# Fitting a minibinder to the helices of pdtaR

How does a small protein cover a surface where leucines and valines lie among arginines, glutamines and an aspartate? It must shield the nonpolar side chains from water while leaving the polar ones either solvated or paired. That is the problem posed by this largely helical site on the putative transcriptional regulatory protein pdtaR from a Methylibium species.

Target sequence: MTAYVVAGLAPERIKPVLDVALARFQHEEALRRELADARTQLSDRKLIDRAKGLLMSRQQLSEDEAYARLRKTAMDRGLRVAEVAQRLIDVADMLG

Starting design, a minibinder of 63 residues: SEEEREEVYEEIAELLKKLMDSKDPKEKKEYVEKIIELIEKYGIEEDDEYADFKVVVDIFSPP

All structures and changes in binding described here are predicted, not measured. Each step mutates the incumbent, meaning the best design so far. Mutations always belong to the binder, and target residues are identified as such.

## The binding faces of helices 1 and 3

Problem: In step 1, what follows from D52E and F53A, neighbors in helix 3?

Solution: Predicted affinity decreases sharply, and the starting design stays. D52 lies against target R87 and forms a salt bridge with it, whereas E52 keeps only an unfavorable closeness to target D90. A53 cannot replace the phenyl ring's contact with target M94. Either loss could contribute.

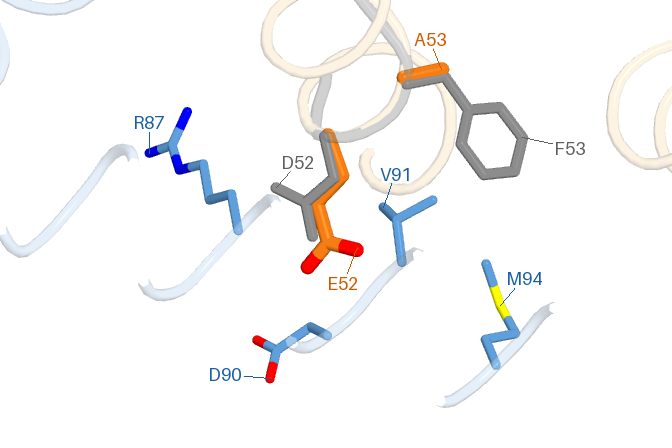
D52E and F53A, with old side chains in gray, new ones in orange, and target R87, D90, V91 and M94 in blue. Here and below, any dashes link polar atoms that lie close in one sampled model; the text counts only contacts that most of the models share.

Problem: How does step 2 fare with D21E in helix 1 and F53L in helix 3?

Solution: The variant is predicted to bind more weakly and is dropped. The salt bridge from D21 to target R58 gives way to a glancing approach to target R58 and Q59, and L53 has no lasting hold on target M94. Both mutations preserve chemical class, which suggests that length and shape also matter.

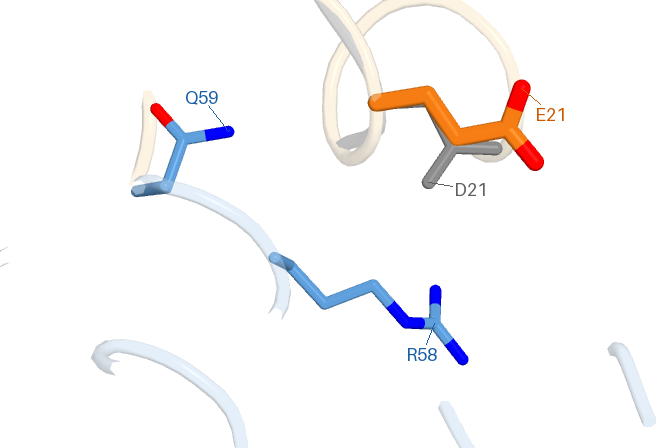
D21E beside target R58 and Q59.

Problem: What does K17I, in helix 1, do in step 3?

Solution: Predicted affinity is essentially unchanged, so K17 remains. Both side chains rest against target L95. The hydrocarbon stem of lysine may already supply what isoleucine offers.

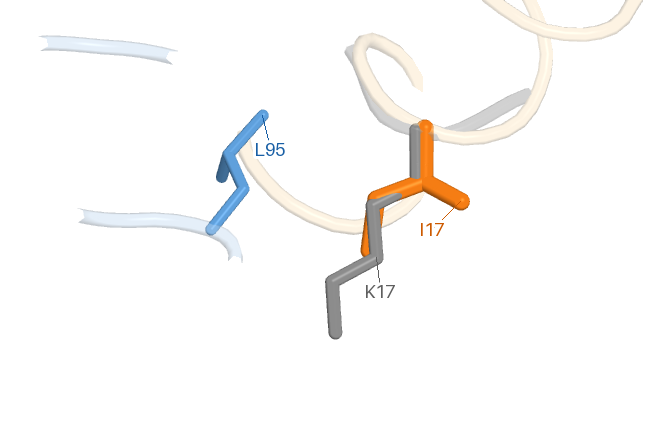
K17I next to target L95.

Problem: Step 4 combines M20P in helix 1 with F60L in helix 3. What happens?

Solution: The pair is far inferior by the score and is discarded. In the incumbent, M20 touches target R58 and A92 and makes a backbone hydrogen bond to target Q59, while F60 nestles among target L55, Q59 and L88. The variant cannot be placed reliably, so its contacts are unknown. Proline may distort the helix, and leucine may fill the ring's space poorly.

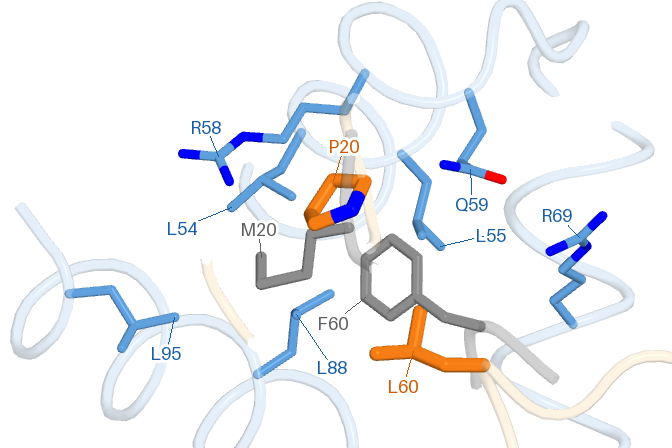
M20P and F60L, overlaid on the earlier design's pose, with target L54, L55, R58, Q59, R69, L88 and L95.

Problem: What about K28R in helix 2 with F60M in helix 3, in step 5?

Solution: Predicted affinity is much lower, and neither mutation is kept. Like lysine, R28 hydrogen-bonds to target Q59 and sits near the positive target R69. M60 still meets target L55 and Q59 but no longer reaches L88, and binder S22 loses its backbone hydrogen bond to target Q59. The missing ring is a plausible cause, though it is not tested alone.

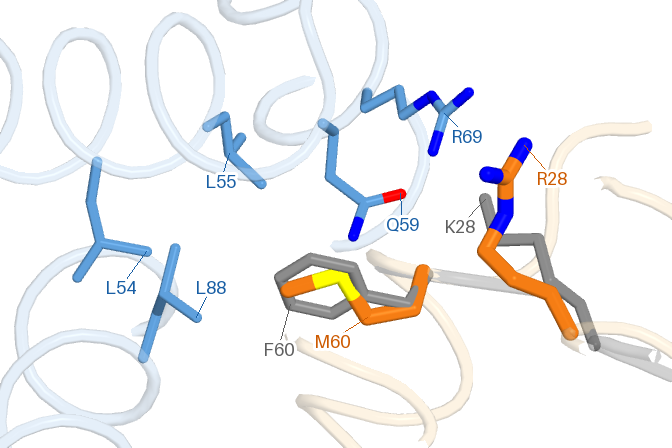
F60M and K28R among target L54, L55, Q59, R69 and L88.

## Around the target's arginines

Problem: In step 6, what is the effect of D21H in helix 1 and A51W in helix 3?

Solution: Together they are expected to reduce affinity greatly, so the incumbent stands. H21 touches target R58 without the former salt bridge. W51 leans on target R87, which alanine only grazes, but binder K17 loses target L95 and binder M20 loses target R58. Added bulk apparently cannot repay these losses.

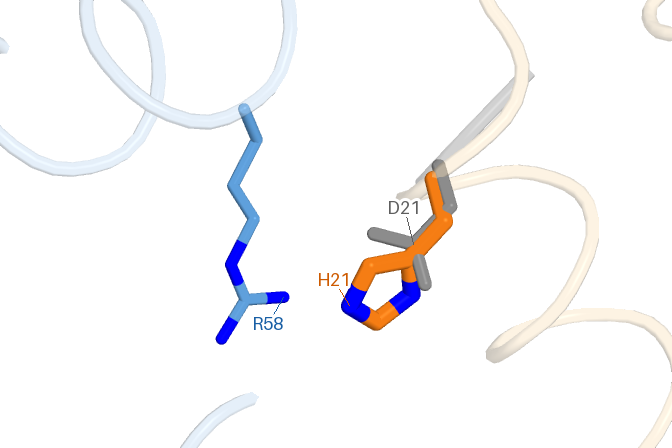
D21H beside target R58.

Problem: How do K54Y and I59V, both in helix 3, perform in step 7?

Solution: Predicted affinity decreases, and both are set aside. Position 54 hardly reaches target R77 with either side chain. V59 retains target L55, T73 and the backbone hydrogen bond to R69, but trades target V84 and L88 for L70. The extra carbon of isoleucine may help it span this nonpolar patch, although K54Y could share the blame.

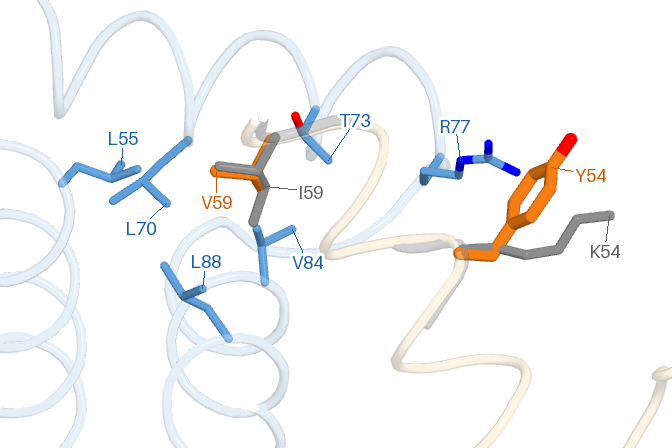
I59V and K54Y with target L55, L70, T73, R77, V84 and L88.

Problem: What comes of M20P in helix 1 with K28L in helix 2, in step 8?

Solution: This variant is far inferior by the score and goes no further. No trustworthy bound arrangement emerges. Leucine cannot make the side-chain hydrogen bond that K28 gives target Q59, and proline lacks the amide hydrogen that helices rely on. Both M20P variants fare alike, which casts suspicion on proline without isolating it.

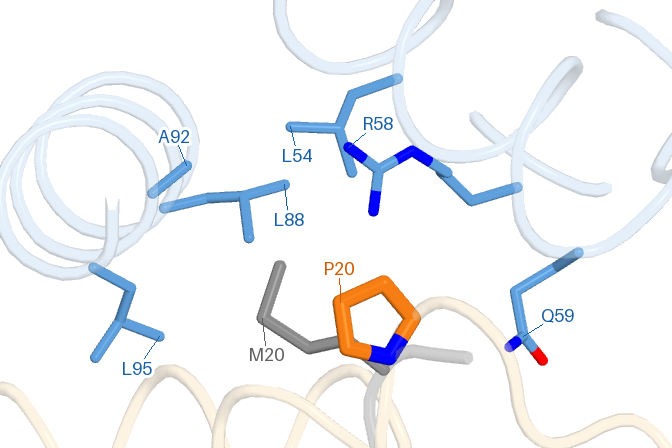
M20P with target L54, R58, Q59, L88, A92 and L95.

Problem: Step 9 brings L16F in helix 1 and D52N in helix 3. How does it compare?

Solution: It is predicted to bind more weakly and is not retained. F16 settles against target V91 and L95, which leucine only skims, and binder K54 gains a backbone hydrogen bond to target R77. Neutral N52 still touches target R87 but forms no salt bridge. Losing that charge pair may outweigh the new contacts.

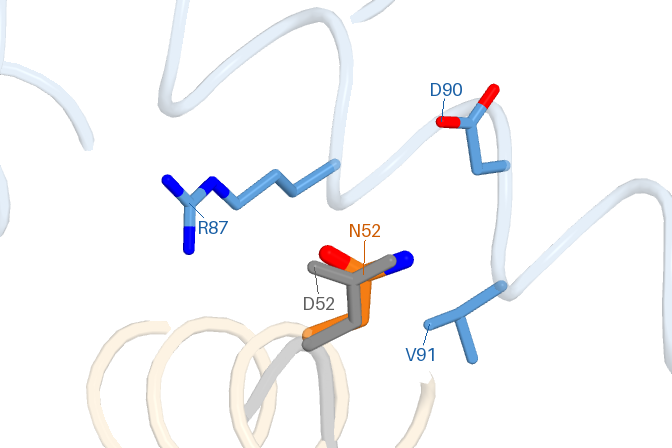
D52N near target R87, D90 and V91.

Problem: What does D58I alone, in helix 3, do in step 10?

Solution: Predicted affinity decreases steeply, so D58 stays. The aspartate forms a salt bridge with target R77, which isoleucine cannot do, and the variant's position on the target becomes uncertain. This single mutation suggests that the charge pair anchors the helix.

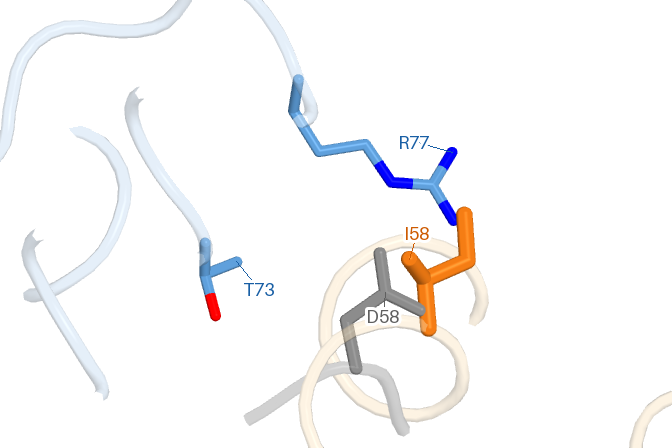
D58I, superimposed on the earlier design's pose, with target T73 and R77.

Problem: And in step 11, what of L16F in helix 1 with D58V in helix 3?

Solution: The combination is far inferior by the score and is rejected. Again there is no dependable model of the complex. Valine cannot pair with target R77 either, so step 10 makes D58V the likelier cause. The effect of L16F alone remains unknown.

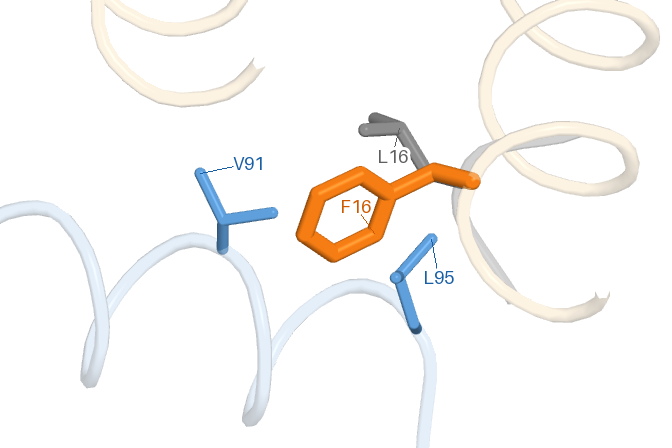
L16F, overlaid on the earlier design's pose, with target V91 and L95.

## The end of helix 1 and its loop

Problem: In step 12, how does K23L, in the loop after helix 1, fare?

Solution: Predicted affinity increases, and this variant becomes the incumbent. K23 touches target Q60, while L23 lies against both target Q59 and Q60. Leucine probably suits the methylene groups of these glutamines, since even polar residues offer some nonpolar surface. Removing a positive charge near an arginine-rich site may also help.

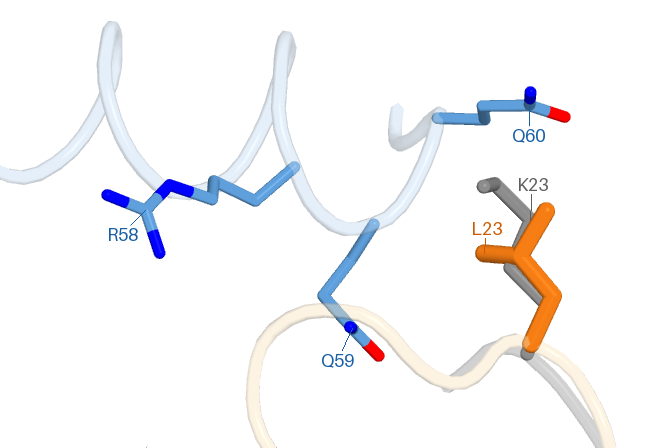
K23L beside target R58, Q59 and Q60.

Problem: What happens in step 13 when M20A is made in helix 1?

Solution: The variant is predicted to bind much more weakly than the K23L incumbent, so M20 stays. Alanine preserves the backbone hydrogen bond to target Q59 but gives up the contacts with target R58 and A92. The long side chain thus appears to matter in its own right.

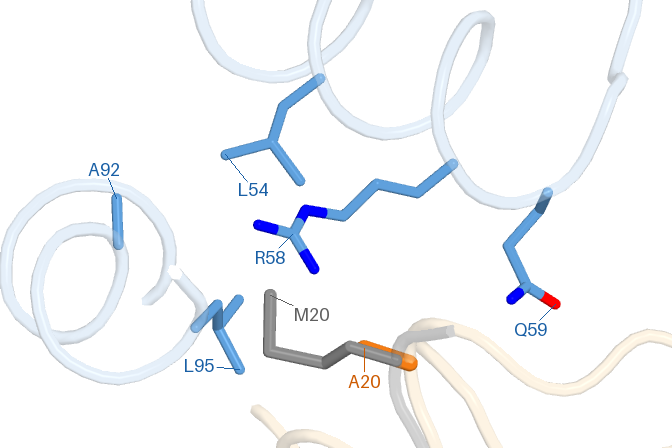
M20A with target L54, R58, Q59, A92 and L95.

## Along the target's C-terminal helix

Problem: What does step 14 show about A51G in helix 3?

Solution: Predicted affinity is about the same, and A51 is retained. Alanine and glycine both merely brush target R87, so the methyl group seems to add little to the interface.

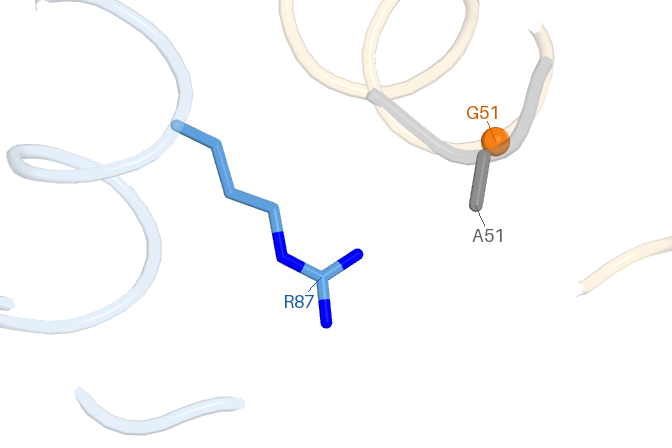
A51G near target R87.

Problem: In step 15, what does D52E do by itself in helix 3?

Solution: It is expected to reduce affinity and is not adopted. As in step 1, glutamate loses both the close fit and the salt bridge with target R87, and it lies near the negative target D90. One extra methylene seems to turn an attraction into a repulsion.

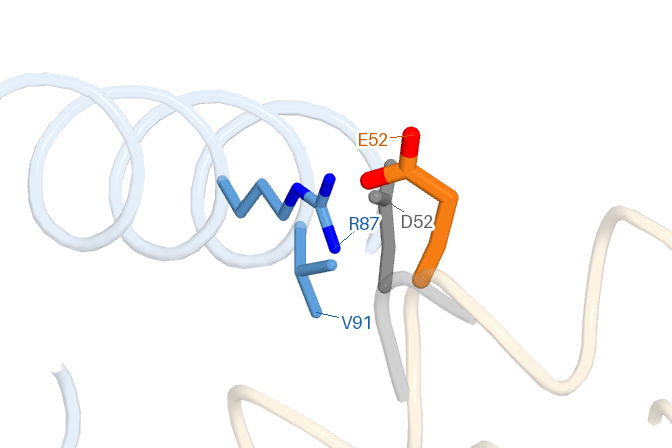
D52E with target R87 and V91.

Problem: Step 16 pairs A13L in helix 1 with D52K in helix 3. What results?

Solution: Predicted affinity is higher, and both mutations enter the incumbent. L13 reaches target M94 and L95, whereas alanine scarcely meets L95. K52 still lies along target R87 but now forms its salt bridge with target D90. Binder M20 also shifts from target A92 to L95. Wider nonpolar coverage and the new charge pair may both help, but their shares cannot be separated.

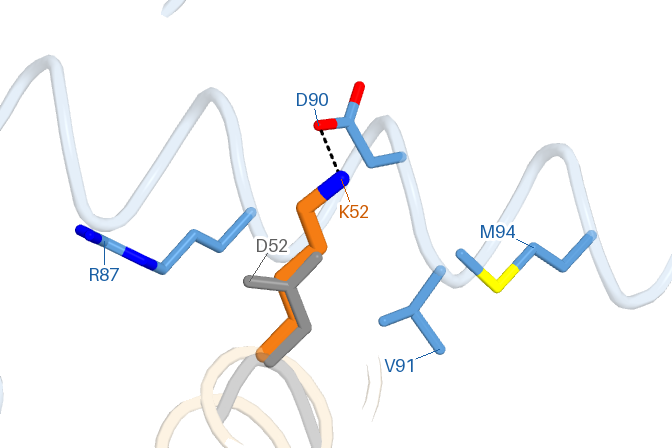
D52K with target R87, D90, V91 and M94.

## The whole interface

The best design overall carries A13L, K23L and D52K. It is superior to the start by the score, and its interface is modelled with confidence.

Final sequence: SEEEREEVYEEILELLKKLMDSLDPKEKKEYVEKIIELIEKYGIEEDDEYAKFKVVVDIFSPP

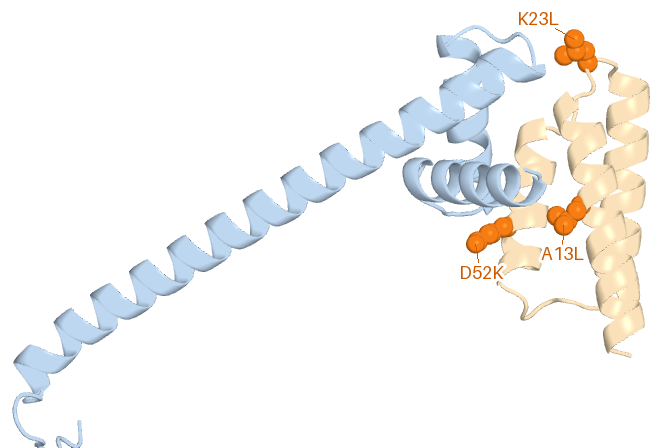
The final complex, with the target in pale blue, the binder in pale orange, and side chains that differ from the start as orange spheres.

The predictions favor substantial nonpolar side chains across this site. Binder M20, against target L54, R58 and L95, has the clearest support. In helix 3, F53, V55, V56, I59 and F60 together cover target L55, V84, L88, V91 and M94, though positions 55 and 56 are untested and the others change only in paired mutations. Leucine is favored at binder position 23 and, alongside K52, at 13.

Around these, the predictions favor well-placed polar groups: binder D58 for target R77, binder D21 for target R58, and hydrogen bonds to target Q59. Binder position 52 appears to suit a residue that touches target R87 and also makes a salt bridge, either aspartate with R87 or lysine with target D90.

They argue against alanine or proline at binder position 20, nonpolar residues at 58 and glutamate at 52. More tentatively, they disfavor replacing D21, neutralizing position 52, shortening I59 or removing the rings of F53 and F60.